Q: The target is the zinc import ATP-binding protein ZnuC from Bacteroidales: MKAEGLLLQAGSVSAGYEARRVLCEVSFAVSADDFIILRGPNGGGKTTLLRLMAGLLAVGEGCMERQSRLRIGYLPQQRHIDRRFPITVGEVVRSGLMAAKPWWRHTSRTLTEQADNAMRQLDIAHLSKRPISDLSGGQWQRTLLARALASQPHLLLLDEPDTHLDAATKALLYDILAREATRRAVVVVSHDEELPRRVSSHQLWRVEGGRIHVQ

The starting minibinder is: MSKEEIEAAKELFEKAAKKLGEDWEKLLPDEKEREILYETALEFEPDPEDMYRRAIAYVKRKAEEQR

Computed backbone of the complex, before any changes:
């Protein structure tokens, strides 16, 4: 069920790593219908902002409020992973439910059904038992997106999801994101000019020097 | 950052290797390759015991194939 209203609100938040402040007194709000594209130079704070929104980075100064029981799907900046690792597509998608799972129990059958639904929505259910080493780059990207969507999030956070994709695969990704924008809030780091053309009701936020400038 | 997560993954690999009668750092001596495998494990947040056992079997097979 789609959330309504204000999902996140930050008031003059500063945050960073060790002794280094990366975000400097940022104030923002994310509402349930928002599609936000983050732009700006590398090192300007985009990834740090997504981690703050995801609850993976503590607030240093200021305050941040979240809607009660907010479900967040997160596709982080791609790690250097060994794709020969013996794991299947279905297992990767299901792992998104384990990461977001609260402290109470869920049945493994329920987790499998949610993962299957996400894979069907992204047209990769037929690949469920395939090792990830067999996937094209586009199939791998849909696998990661299915993992982020498996919990049926209210807010989808994507950190450069279109990196290393060819033009045809990017177009398919952007069609998926346009569809997801009708179902949930989306915040995405992307520099591609086609994405804002595909999602007409979007916002552009420039993140630079640890500050946010809404355009 | 991920320093604490990397150390946790390392401990799980060491524990899983020990259960299989192996010394983790001897199985995969290259520190950069170990770091990539830790990142891979953190990416998937797996069932710890089964997933790390699979990863160690994979590393052993890979090492045997390269001899």
């Amino acid at each position: 069920m789609k959330a309504e209203g204000l999902l996140l609100q930050a008031g003059s938040v500063s945050a960073g790593y060790e002794a280094r402040r990366v975000l400097c007194e940022v104030s923002f709000a994310v509402s349930a219908d928002d599609f936000i594209i983050l732009r700006g130079p590398n090192g300007g704070g985009k990834t740090t902002l997504l981690r703050l929104m995801a609850g993976l980075l503590a607030v240093g100064e200021g305050c941040m409020e979240r809607q009660s029981r907010l479900r967040i799907g997160y596709l982080p900046q791609q790690r250097h992973i060994d794709r020969r690792f013996p794991i299947t597509v279905g297992e990767v998608v299901r792992s998104g439910l384990m990461a977001a799972k609260p402290w109470w129990r869920h049945t493994s059958r329920t987790l499998t059904e949610q993962a299957d639904n996400a894979m069907r929505q992204l047209d990769i259910a037929h690949l469920s038992k395939r090792p990830i080493s067999d996937l094209s780059g586009g199939q791998w990207q849909r696998t990661l997106l299915a993992r982020a969507l498996a919990s049926q999030p209210h807010l989808l956070l994507l950190d450069e999801p279109d990196t290393h994709l060819d033009a045809a695969t990017k177009a398919l990704l952007y069609d998926i994101l346009a569809r997801e924008a009708t179902r949930r809030a989306v915040v995405v780091v992307s520099h591609d000019e086609e994405l804002p053309r595909r999602v007409s009701s979007h916002q552009l936020w420039r993140v630079e020097g640890g500050r946010i400038h809404v355009q | 950052m991920s320093k604490e997560e990397i150390e946790a993954a390392k401990e799980l690999f060491e524990k899983a290797a020990k259960k299989l009668g192996e010394d983790w750092e001897k199985l995969l001596p290259d520190e950069k390759e170990r770091e990539i495998l830790y990142e891979t494990a953190l990416e998937f947040e797996p069932d710890p015991e089964d997933m790390y056992r699979r990863a160690i079997a994979y590393v052993k097979r890979k090492a045997e194939e390269q001899r």

A: Every structure and outcome here comes from computation, not from an assay.

Q: Is the binder mutant I36S, T40D, Y58Q predicted to be beneficial, detrimental or neutral?

A: Detrimental. Originally, helix 2's I36 and T40 rest against the target's I81, T40 hydrogen-bonds to the target's D82 backbone, and helix 3's Y58 lies against target D82, R84 and P86. The mutant cannot be placed reliably, and no single mutation can be blamed.

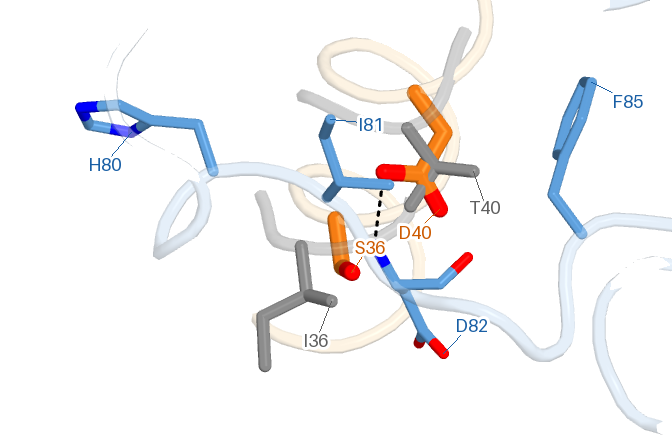
T40D and I36S near target I81, D82 and F85, with old side chains gray, new ones orange and target residues blue. Dashes in these pictures mark polar contacts in a single prediction; the discussion ignores those that don't recur across predictions.

Q: Is any binding penalty expected from E39M?

A: None, and no bonus either. In helix 2, E39 forms a salt bridge with the target's R79, while methionine only grazes that loop. The charge pair appears dispensable, and the starting design remains the current lead.

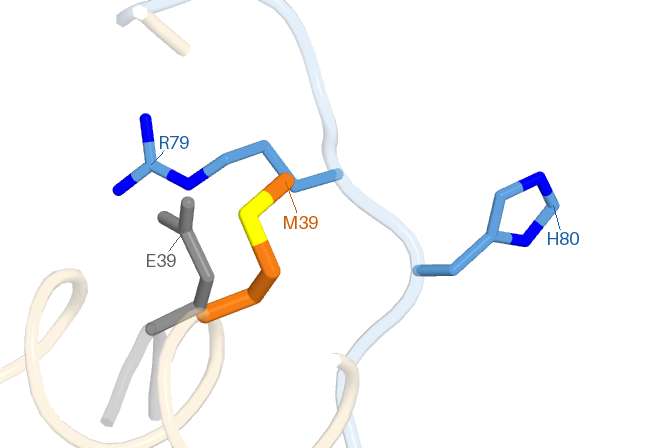
E39M beside target R79 and H80.

Q: If Y58K were the only difference from the current lead, would predicted binding remain the same?

A: No, it would decrease. Tyrosine hydrogen-bonds to the target's D82 and covers its R84 and P86. With lysine, no dependable pose emerges. A flexible, charged chain probably substitutes poorly for the broad ring.

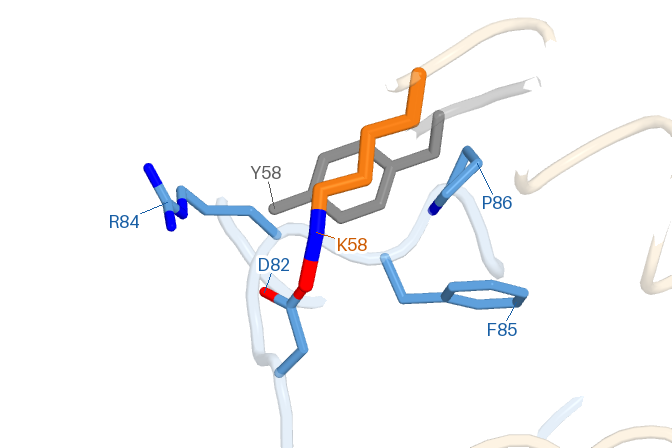
Y58K with target D82, R84, F85 and P86.

Q: Does modelled binding get worse or better with E39D, R53K and K62R?

A: Better, and this becomes the current lead. The shorter D39 gives up the salt bridge to target R79. In helix 3, position 53 makes no lasting contact either way, while R62 newly reaches the target's R84, despite their like charges. Binder Y58 also gains contact with target F85. Which mutation helps is unresolved.

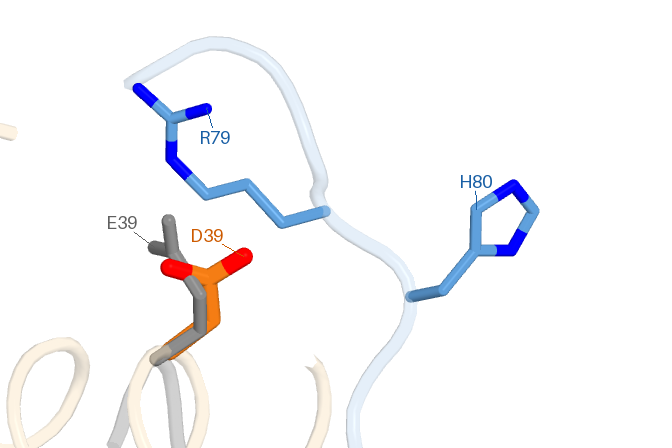
E39D beside target R79 and H80.

Q: Which predicted label fits F13M, I36R and R62M: beneficial, detrimental or neutral?

A: Strongly detrimental, with no trustworthy pose. In the current lead, helix 1's F13 grazes target F85, I36 sits on target H80, I81 and D82, and R62 meets target R84. Putting a charge in place of I36's hydrophobic contact could hurt, but its effect is not isolated.

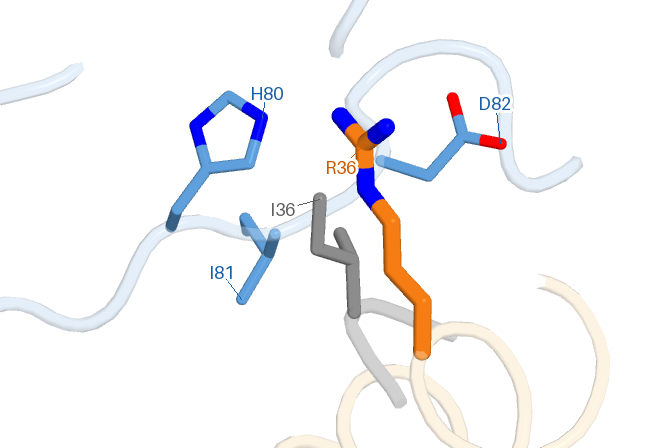
I36R with target H80, I81 and D82.

Q: Does L37I carry a predicted binding penalty?

A: Yes. Leucine in helix 2 fits against the target's D82 and F85, whereas isoleucine just brushes D82. Branching closer to the backbone seems to cost the reach this position needs.

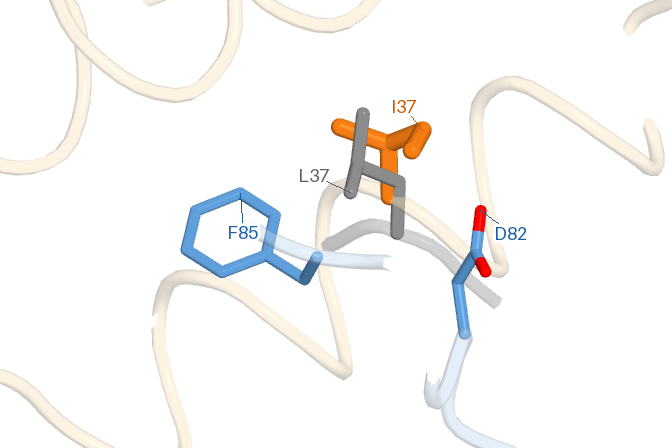
L37I near target D82 and F85.

Q: With T40N alone, would computed binding stay the same?

A: No, it would fall sharply, and the binder's placement becomes uncertain. Threonine both hydrogen-bonds to the target's D82 backbone and nestles against its I81 and F85. Asparagine can hydrogen-bond too, but lacks the methyl group and compact shape that probably suit this spot.

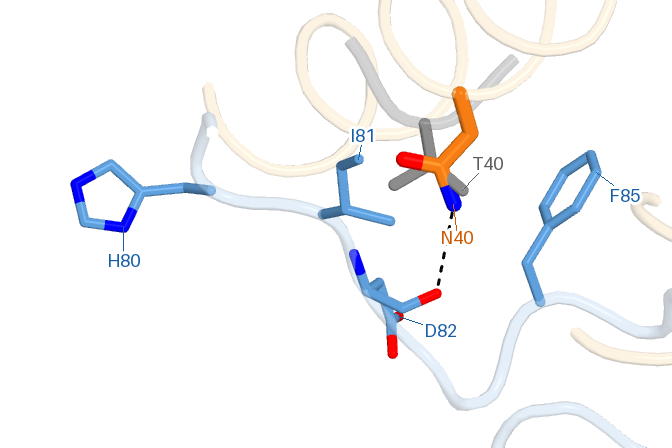
T40N among target H80, I81, D82 and F85.

Q: Is binding predicted to get worse or better with E65A?

A: Much better, making this the current lead. E65, late in helix 3, forms a salt bridge with target R84; alanine makes no persistent contact. Elsewhere, binder T40 gains contact with target D82 and binder A57 with target P86, while binder M51 leaves target F85. The binder may settle more favorably, but these contacts do not clearly explain so large a gain.

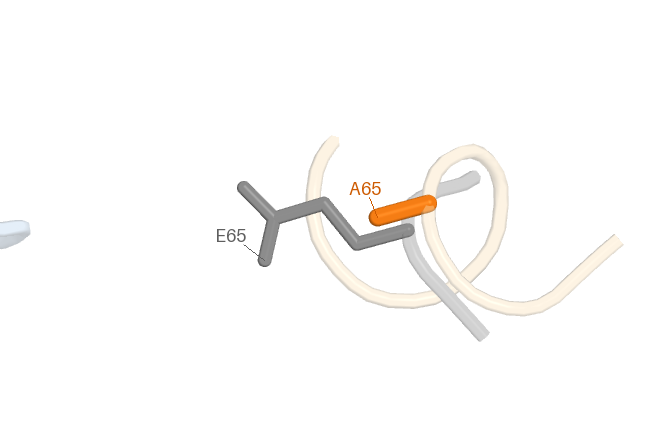
E65A, with the old binder laid onto the new pose and no target residue near enough to draw.

Q: Beneficial, detrimental or neutral: what is the prediction for L37F, E43F and A57G?

A: Heavily detrimental. F37 adds target F85 to its D82 contact. In helix 2, F43 trades salt bridges with target R79 and R147 for contact with target Y74, P76 and R147. G57 loses alanine's hold on target P86, and glycine may also weaken helix 3. Their separate shares are unknown.

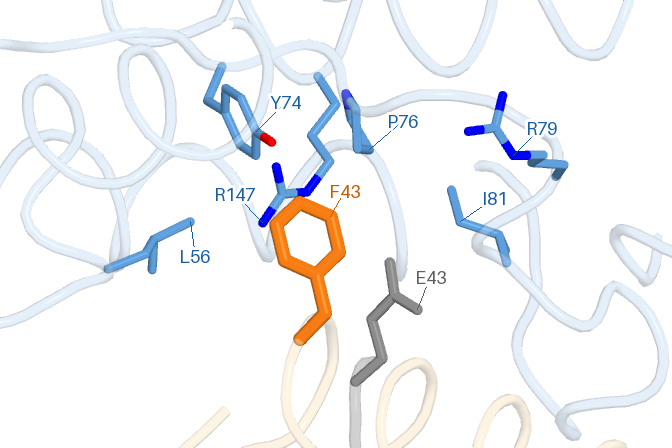
E43F amid target Y74, P76, R79 and R147.

Q: Any modelled binding penalty from F44W?

A: Yes, a large one. F44 in helix 2 occupies a hydrophobic patch formed by the target's I87, V92 and W140. Tryptophan keeps these and adds target F85 and R147, but binder L37 and A57 lose their contacts with target D82 and P86. The larger ring may push its neighbors out of position.

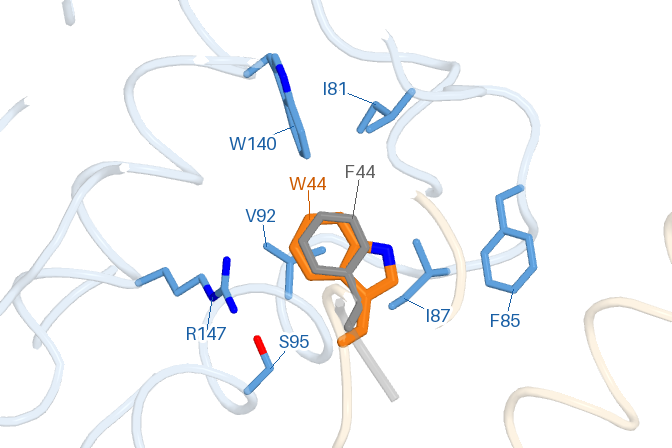
F44W with target F85, I87, V92, W140 and R147.

Q: Would F13I by itself leave predicted binding unchanged?

A: No, it would drop steeply. F13 only skims target F85, and isoleucine has no stable target contact. The pose shifts: binder L37 and T40 lose packing against target D82, and binder A41 leaves target F85, which binder M51 and A55 now meet. F13 may therefore support the arrangement of the binding helices.

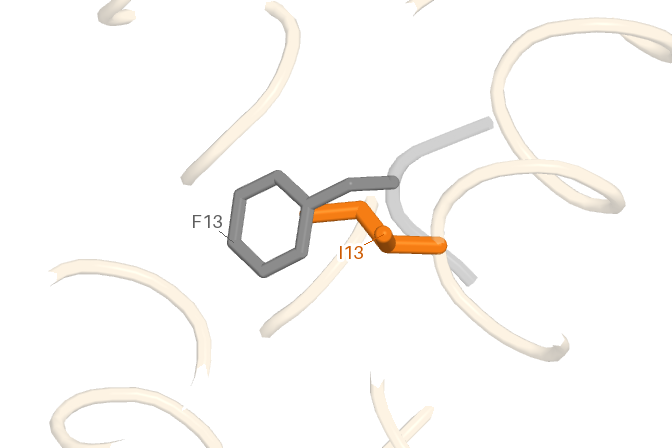
F13I, with the old binder superimposed on the new pose and no target residue close enough to show.

Q: Does Y58M make expected binding worse or better?

A: Much worse. In the current lead, tyrosine spans the target's R84 and P86. Methionine retains only R84, and binder A57 also loses P86. Together with Y58K, this suggests that a flat ring matters here, since prolines stack well against aromatic faces.

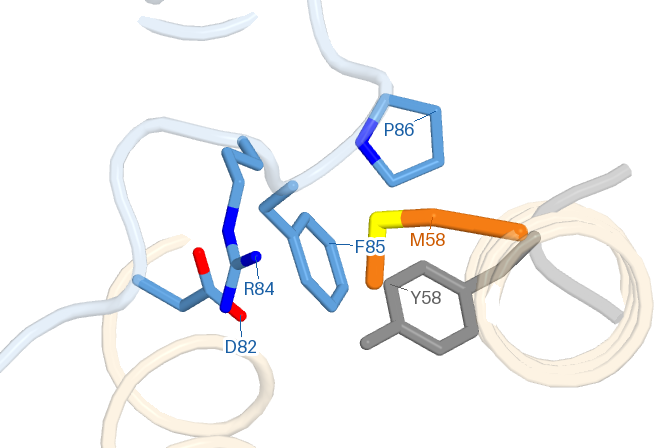
Y58M beside target D82, R84, F85 and P86.

Q: How are E33D, A41V and R61Y together predicted to fare: beneficial, detrimental or neutral?

A: Severely detrimental. In helix 2, the shorter D33 loses the salt bridge to target R84, while V41 still touches target F85. In helix 3, Y61 loses arginine's faint contact with target P86. The pose moves, and binder R62 pairs with target D82. Lost charge pairing or crowding by valine could each contribute.

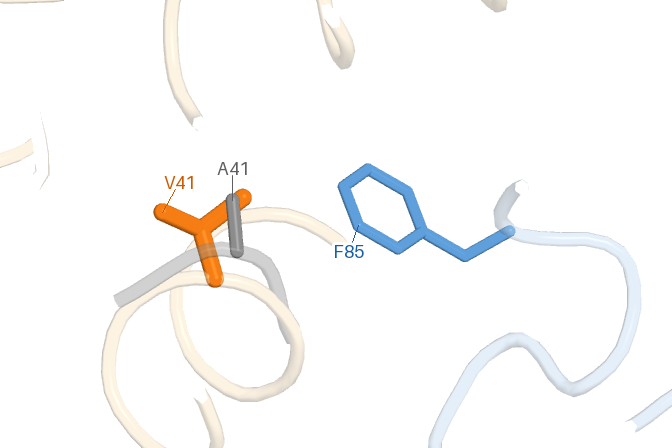
A41V next to target F85.

Q: Is a binding penalty predicted for E33D, Y58Q and R61K?

A: Yes, a heavy one. D33 again misses target R84, and K61 no longer grazes target P86. Q58 keeps tyrosine's P86 contact and hydrogen-bonds to the target's R84 backbone. The result fits a preference for the ring, though the other mutations may share the blame.

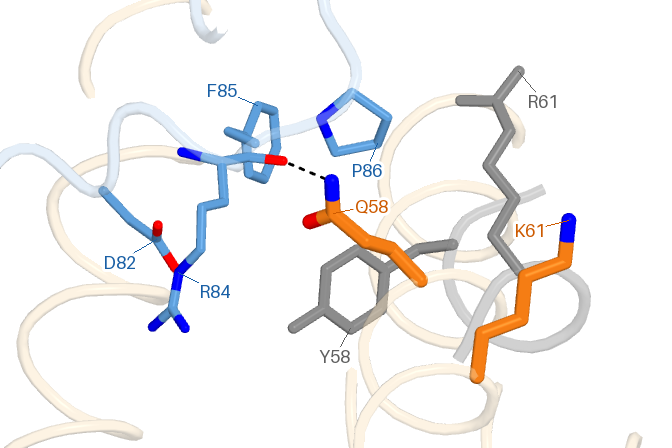
Y58Q and R61K near target D82, R84, F85 and P86.

Q: If E43L were the only change to the current lead, would modelled binding remain the same?

A: No, it would increase, and the mutation is kept. Leucine gives up glutamate's salt bridges with target R79 and R147, but lies against target P76 and R147, with a backbone hydrogen bond to the latter. Binder F44 gains target F85, and binder M1 forms a backbone hydrogen bond with target L56. Moderate hydrophobic bulk seems to suit the proline and the arginine's carbon stem.

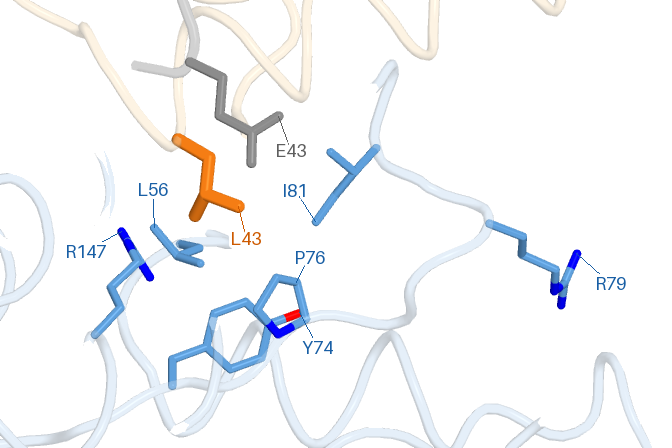
E43L amid target Y74, P76, R79 and R147.

Q: Which design is best overall?

A: That last mutant, carrying E39D, E43L, R53K, K62R and E65A. Its interface is confidently modelled, and its predicted binding is far better than the starting design's: MSKEEIEAAKELFEKAAKKLGEDWEKLLPDEKEREILYDTALLFEPDPEDMYKRAIAYVKRRAEAQR

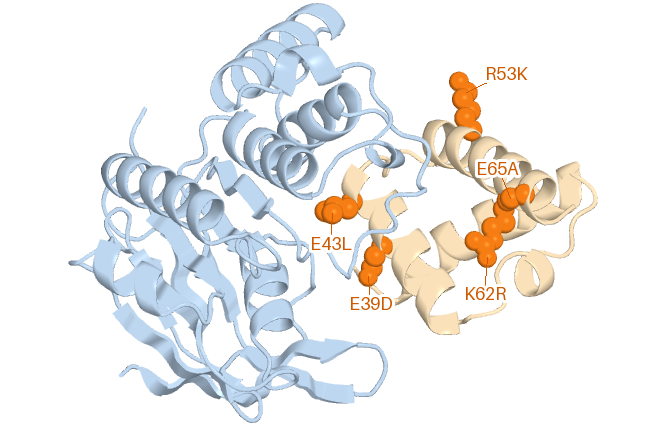
The final complex, with target pale blue, binder pale orange and side chains differing from the start as orange spheres.

Q: What does this target want from a binder?

A: The predictions favor close packing along the target's loop from H80 to I87 and the patch beside it. On the binder, that means phenylalanine at 44 against target I87, V92 and W140, tyrosine at 58 over target P86, threonine at 40 bonding to the target's D82 backbone, and leucine at both 37 and 43. F13 appears to provide support. Binder I36 adds packing, R54 pairs with target E91, and E33 with target R84, though none is tested alone.

Other salt bridges look less valuable: the one at 39 is dispensable, and uncharged replacements win at 43 and 65. The predictions argue against tryptophan at 44, lysine or methionine at 58, asparagine at 40, and isoleucine at 13 or 37.